User: What surface does this nanobody cover on its target, an MmpS family membrane protein from Streptomyces uncialis?

Target sequence, possibly a single domain: MPTAEVTYVVTGRGTAEITYRPEGGTGAATVVREAALPWRKSIRLPVGKSPTVAVVLGESGGRAACTVAVRGEHVQRATATGSYGRATCGGERLG

Starting nanobody: QVQLVESGGGLVQAGGSLRLSCAASGYTSSISGSGWFRQAPGKEREGVAAMWFGNGLTLYADSVKGRFTISRDKGKNTVYLQMDSLKPEDTATYYCAAMIDTRYSSQWSHWGQGTQVTVSS

Backbone model:
Amino acid sequence: MPTAEVTYVVTGRGTAEITYRPEGGTGAATVVREAALPWRKSIRLPVGKSPTVAVVLGESGGRAACTVAVRGEHVQRATATGSYGRATCGGERLG
Amino acid sequence: QVQLVESGGGLVQAGGSLRLSCAASGYTSSISGSGWFRQAPGKEREGVAAMWFGNGLTLYADSVKGRFTISRDKGKNTVYLQMDSLKPEDTATYYCAAMIDTRYSSQWSHWGQGTQVTVSS
């Protein structure tokens, strides 16, 4: 099965809840409840599956950004701001 | 098991420089990245600088870009934070941390005890 390297990065101040499509792209999304920022995870994802990472800020808010890179090339960035602010970053199905 | 020990903190005048060191021991081959975090009294801990060893990615907080540089001496299992043009707002306890990246998770799972940096005006 062909795969590609996918890298998720979440930047910002403090901590955040991070949800991402895990290694191999199988099963439920992985949740990191109090991830210290900055945070990074690389996975191998099969061709035909889409990468995704989401960040949710806590009650104190702030600012965080997610990014996704596929084979080292950035494909999306989004920013979460404010109390319970949310951002989701994903890409097209891998080709 | 990984242990991290910070050193190099102290008192410095604004505009001065300090170099922090983070020596790692134990199963250091499992570390995928290193970072520096800081916490001032009454504030939340914040990430200051991080580097990941595989692809050489480095990230800095906006407040320190151009002034701080993270670096690594792989032979000594030591990570450094060079802090130049220090400001009073950089006053904080600085912690180093190690990221352990497994198939299932990626976490800043090991932390040092902290070293105090105080910048006087």

Model: It mainly covers a loop and the following strand, target Ala36 through Lys41, using CDR3, CDR2 and some framework residues. Numbering is sequential along each chain and follows no antibody scheme. However believable, all the structures and binding effects here are computed rather than measured.

User: What does the binder swap Thr102Asp do? The threonine, in CDR3, hydrogen-bonds through its backbone to target Lys41.

Model: It is predicted to weaken binding greatly, and no reliable pose emerges. Aspartate has the same backbone atoms, so perhaps the loop needs threonine's branched shape or dislikes a second negative charge beside binder Asp101.

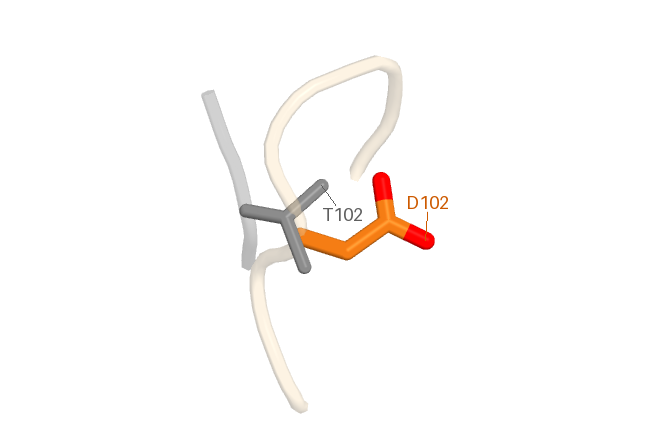
Thr102Asp, with the old side chain gray and the new one orange; target residues, blue in close-ups, are too distant to appear here. In every panel, a dashed line is a polar contact in that particular model; only those that persist from model to model count as bonds in the text.

User: Binder Asp101 forms a salt bridge with target Lys41. How does Asp101Asn fare?

Model: This variant is far inferior by the score and cannot be placed confidently on the target. Asparagine is similar in size but neutral, which suggests that the charge facing the lysine matters.

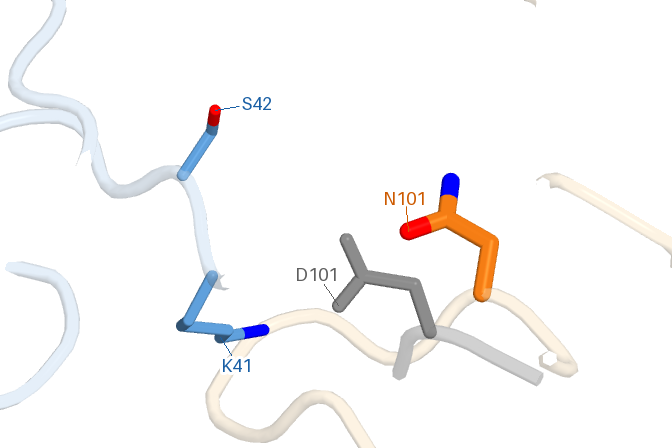
Asp101Asn laid onto the earlier design's pose, with target Lys41 and Ser42.

User: What about Thr102Val, Arg103Met, Tyr104Gly and Ser105Pro together? The backbones of binder Thr102 and Ser105 bond to target Lys41, and that of binder Tyr104 to target Tyr20. The arginine grazes target Glu23 and Lys41.

Model: The set is predicted to destabilize the complex severely, leaving its arrangement uncertain. Glycine loosens a backbone, while proline constrains it and removes a hydrogen-bond donor. The loop may therefore lose its shape, though no single swap can be blamed.

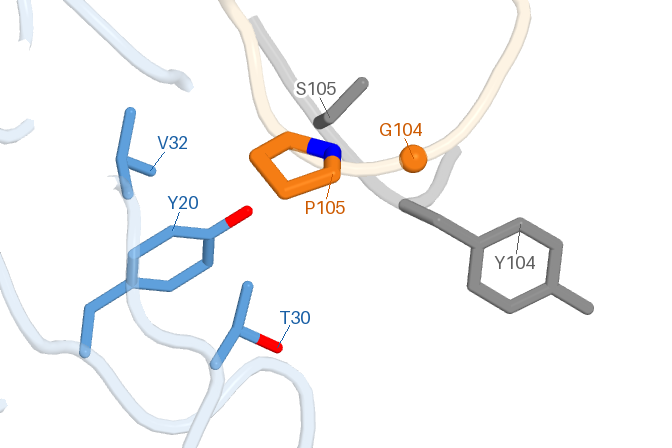
Tyr104Gly and Ser105Pro, with target Tyr20, Thr30 and Val32.

User: Suppose Trp52Phe accompanies Thr102Asp. The CDR2 tryptophan rests against target Pro38, Trp39 and Arg40, and the threonine has its backbone bond to target Lys41.

Model: The pair is expected to reduce affinity sharply, and gives no dependable pose. Thr102Asp does that alone, so this says little about the smaller aromatic ring.

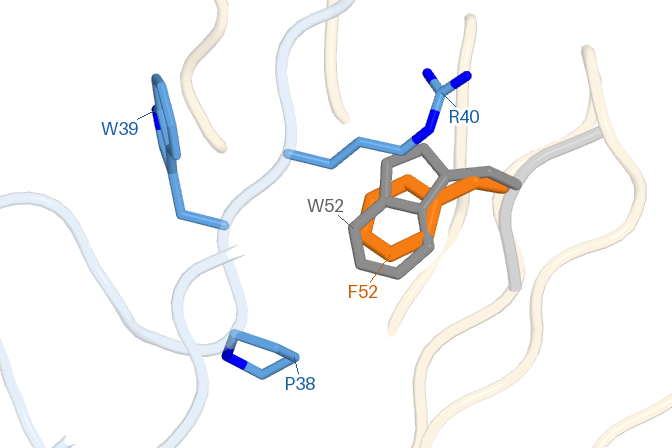
Trp52Phe, with target Pro38, Trp39 and Arg40.

User: And Arg103Ile by itself, where the arginine lightly touches target Glu23 and Lys41?

Model: The variant is predicted to bind much more weakly. Isoleucine still brushes target Lys41, but binder Asp101 loses its salt bridge to that lysine. Hydrogen bonds also vanish between binder Glu44 and target Ser60, and between binder Trp108 and the backbone of target Ala36. The arginine may help orient the loop, possibly through attraction to target Glu23.

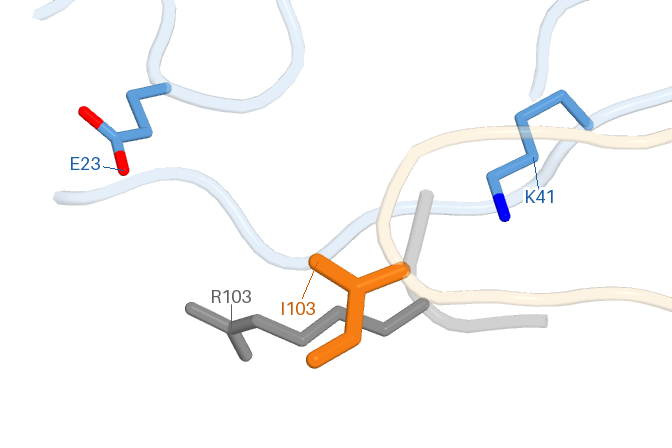
Arg103Ile, with target Glu23 and Lys41.

User: In CDR2, Leu59 lies against target Pro38. What happens with Leu59Tyr?

Model: It is predicted to strengthen binding, and this variant becomes the best design so far. Tyrosine keeps the contact with target Pro38 and also reaches target Thr11. Aromatic rings often sit well against proline, and the wider coverage may outweigh two losses: binder Met99's contact with target Trp39, and binder Trp108's bond to the backbone of target Ala36.

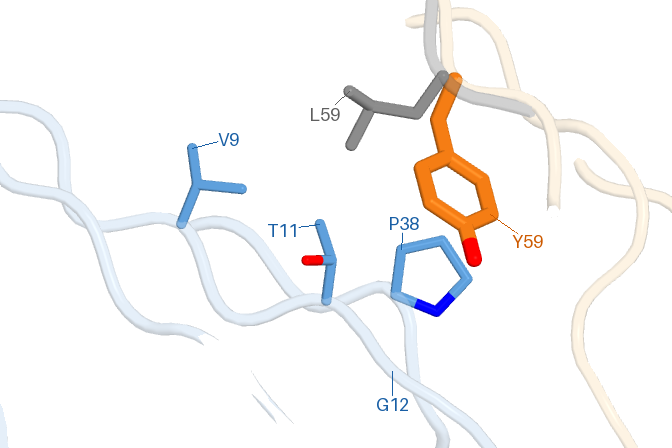
Leu59Tyr, with target Val9, Thr11, Gly12 and Pro38.

User: From there, consider Trp52Phe, Tyr59Leu, Tyr104Thr and Trp108Phe. Binder Trp52 meets target Pro38 and Arg40, binder Tyr59 covers target Thr11 and Pro38, and binder Tyr104 now skims target Tyr20 and Lys41. Binder Trp108 rests on target Ala36 and bonds to the backbone of target Pro38.

Model: By the score, this is far inferior to the best design so far, with no trustworthy pose. Phenylalanine lacks tryptophan's ring NH for hydrogen bonding, and leucine undoes the earlier gain. Either could contribute, but the effects cannot be separated.

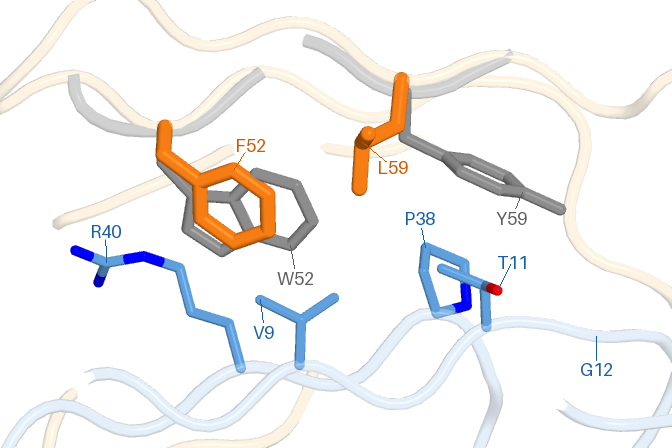
Tyr59Leu and Trp52Phe laid onto the earlier design's pose, with target Thr11, Pro38 and Arg40 among the residues drawn.

User: Binder Gln107 has no lasting contact with the target. What does Gln107Asn change?

Model: Predicted affinity stays about the same, so the swap is not kept. Asparagine just reaches target Val32, and binder Met99 regains target Trp39. The position seems to tolerate either amide.

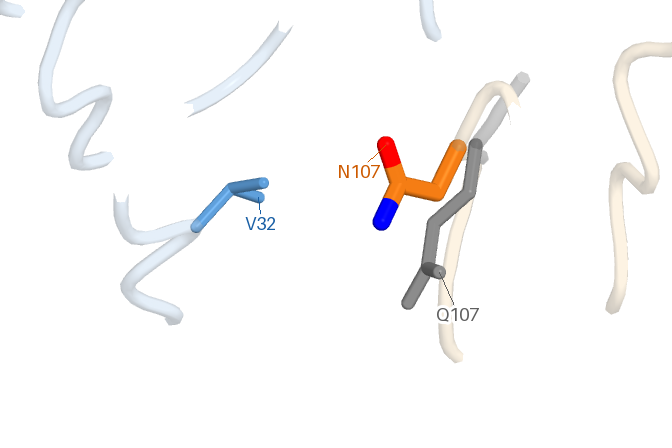
Gln107Asn, with target Val32.

User: How about Ser105Gln with Ser106Lys? Binder Ser105 grazes target Tyr20 and Lys41. Binder Ser106 bonds through its backbone to target Trp39, bonds to the backbone of target Arg40, and leans on target Lys41.

Model: Together they are predicted to destabilize the complex. Both new residues lie against target Val32, and binder Gln105 takes over the bond to target Trp39. Binder Gln107 now meets target Trp39 and Arg40, and binder Arg45 pairs backbones with target Gly14, but binder Asp101 loses its salt bridge. The loop appears to shift, perhaps because a long, positive side chain fits poorly beside target Lys41.

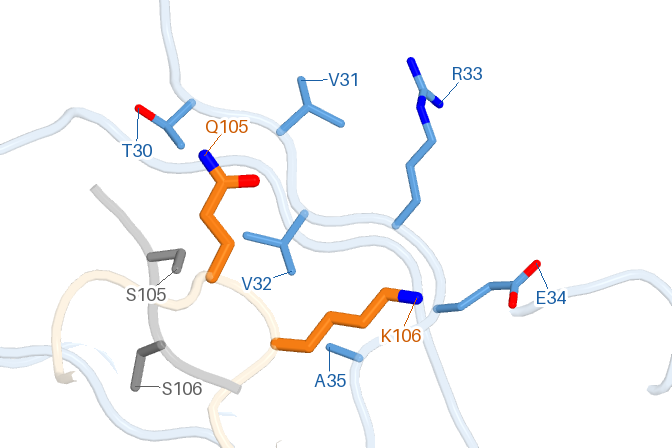
Ser106Lys and Ser105Gln, with the old binder laid onto the new pose beside target Thr30 through Ala35.

User: Take Tyr59Leu, Tyr104Ser, Ser105Thr and Trp108Phe. Binder Tyr59 contacts target Thr11 and Pro38, binder Tyr104 and Ser105 brush target Tyr20 and Lys41, and binder Trp108 holds target Ala36 and Pro38.

Model: That combination is predicted to bind far more weakly, and its placement is unresolved. It shares Tyr59Leu and Trp108Phe with an earlier poor variant, which casts suspicion on them without isolating either.

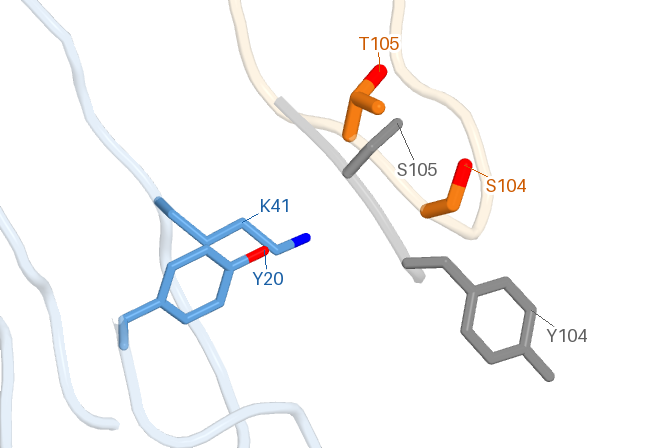
Tyr104Ser and Ser105Thr laid onto the earlier design's pose, with target Tyr20 and Lys41.

User: What comes of Arg103Gly plus Ser106Val? The arginine skims target Glu23 and Lys41, while the serine sits along target Trp39, Arg40 and Lys41.

Model: These swaps are expected to reduce affinity greatly. With no credible pose, the reason is a guess: glycine may slacken the loop, and valine offers no hydroxyl to the target's backbone.

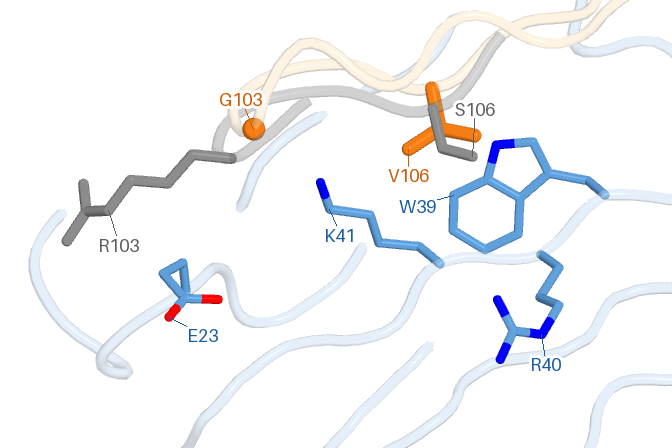
Ser106Val and Arg103Gly, with target Glu23, Trp39, Arg40 and Lys41.

User: Ala50, in CDR2, makes glancing contact with target Pro38. What is the effect of Ala50Met?

Model: It is predicted to destabilize the complex badly, and the binder finds no clear position. There may be little spare room here, so methionine could crowd the proline or neighboring binder side chains.

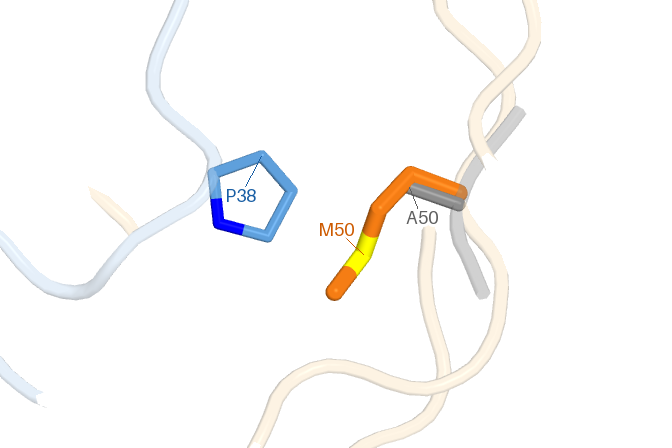
Ala50Met, with target Pro38.

User: And Ser106Asn alone, given the serine's hydrogen bonds to target Trp39 and Arg40 and its contact with target Lys41?

Model: The variant is inferior by the score. Asparagine keeps all those interactions, while binder Leu57 gains contact with target Arg40 and binder Gln107 with target Val32. The contacts do not explain the decline.

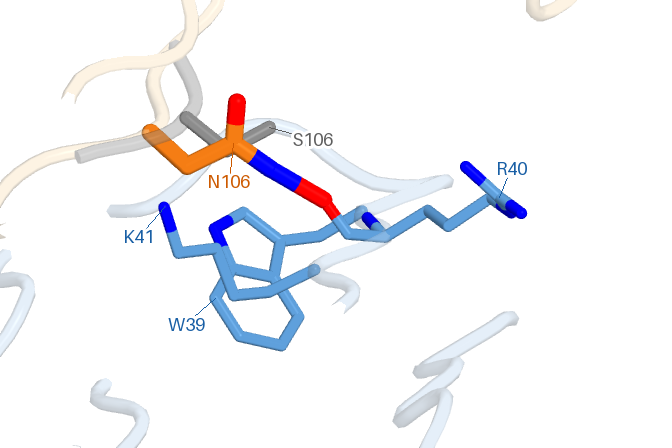
Ser106Asn, with target Trp39, Arg40 and Lys41.

User: What if Ala50Leu comes with Ser106Thr? The alanine just reaches target Pro38, and the serine lines target Trp39 through Lys41.

Model: The pair is predicted to weaken binding severely, with no convincing pose. Leucine may crowd the site, as suspected for methionine, and threonine keeps a hydroxyl but adds a methyl group that might not fit. Either could be responsible.

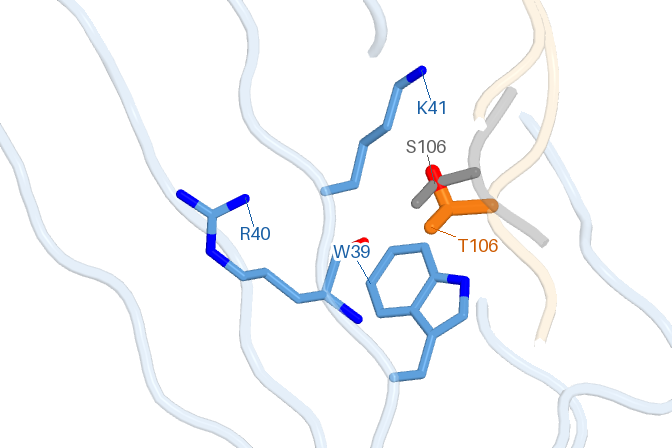
Ser106Thr, with target Trp39, Arg40 and Lys41.

User: How do Asn55Glu and Ser105Tyr do together? The CDR2 asparagine grazes target Arg40, and the serine grazes target Tyr20 and Lys41.

Model: They are expected to enhance affinity, and both join Leu59Tyr in the best design so far. The glutamate forms a salt bridge with target Arg40, despite the like charge of target Glu5 nearby, and the tyrosine's backbone bonds to target Lys41. Binder Met99 regains target Trp39, and binder Asp101 bonds to the backbone of target Ser42. The new charge pair plausibly helps, but neither swap is tested alone.

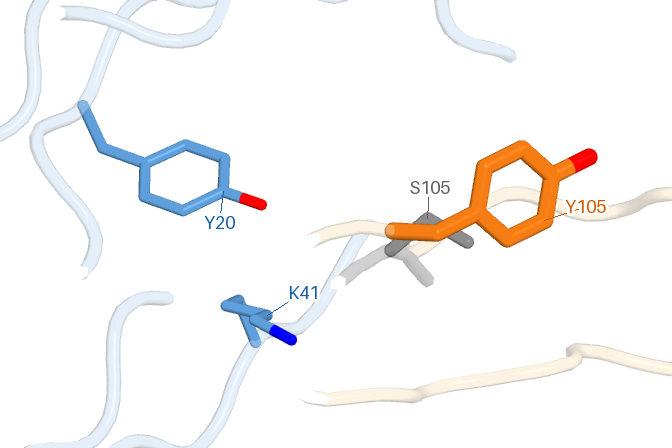
Ser105Tyr, with target Tyr20 and Lys41.

User: In that design, binder Ser106 nestles against target Trp39 and Lys41 and still bonds to target Trp39 and Arg40. What about Ser106Gly?

Model: This variant is predicted to bind much more weakly. Glycine retains only the backbone bond to target Trp39, and the contacts just gained by binder Met99 and Asp101 disappear. Since larger replacements also fare poorly, serine seems to offer a useful hydroxyl at a size that fits.

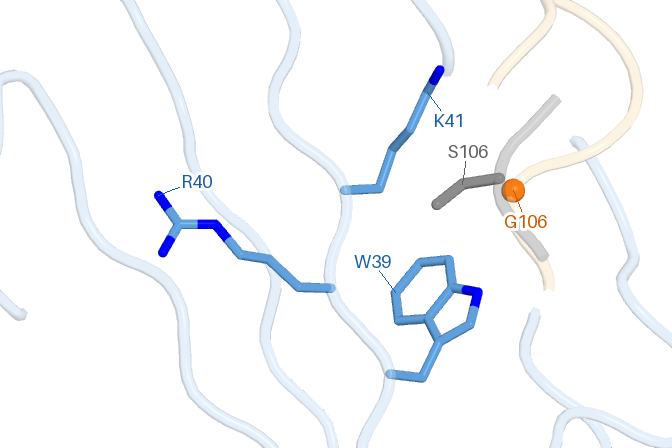
Ser106Gly, with target Trp39, Arg40 and Lys41.

User: Consider Gly54Asp, Leu57Val, Tyr104Thr and Gln107Asn. The glycine has no persistent target contact, and the leucine brushes target Arg40. The tyrosine now rests on target Pro22 and bonds to target Glu23, and the glutamine lies against target Val32.

Model: The variant is superior by the score, so all four swaps are kept. Valine settles against target Arg40, and threonine stays on target Pro22 while its backbone bonds to target Tyr20 and Thr30. Asparagine keeps target Val32, and aspartate finds no steady partner. Binder Glu55 gains a hydrogen bond to target Ser42, while binder Asp101 and Ser106 lose theirs to the backbones of target Ser42 and Arg40, respectively. Shorter side chains may let the loops sit closer, though no one swap earns the credit.

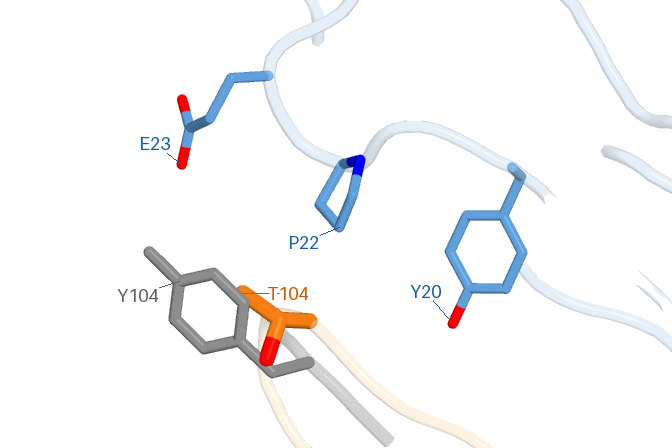
Tyr104Thr, with target Tyr20, Pro22 and Glu23.

User: Which design is best overall?

Model: It is that variant, with this sequence: QVQLVESGGGLVQAGGSLRLSCAASGYTSSISGSGWFRQAPGKEREGVAAMWFDEGVTYYADSVKGRFTISRDKGKNTVYLQMDSLKPEDTATYYCAAMIDTRTYSNWSHWGQGTQVTVSS

It carries Gly54Asp, Asn55Glu, Leu57Val, Leu59Tyr, Tyr104Thr, Ser105Tyr and Gln107Asn. It is predicted to bind far more tightly than the starting nanobody, with a confidently modelled interface.

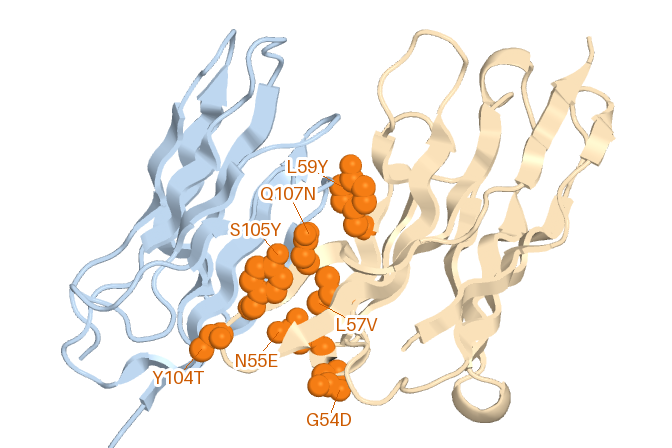
The whole final complex, with the target pale blue, the binder pale orange and the side chains that differ from the start as orange spheres.

User: So what does this target want from a binder?

Model: The predictions favor complementary charges: binder Asp101 against target Lys41, binder Arg103 near target Glu23 and, on less direct evidence, binder Glu55 against target Arg40. They favor a small, polar serine at binder position 106, within a CDR3 whose backbone can hydrogen-bond to the target's strands.

They also favor aromatic cover around target Ala36 and Pro38. Binder Tyr59 has the clearest support, while binder Trp52 and Trp108 sit there too but change only in combinations. Framework Phe37 and Trp111 add untested contacts with target Ala36.

The predictions argue against neutralizing binder Asp101, placing aspartate at binder position 102, giving up binder Arg103, enlarging binder Ala50, or making binder Ser106 larger or smaller. Even a residue that hardly meets the target can matter greatly to predicted binding.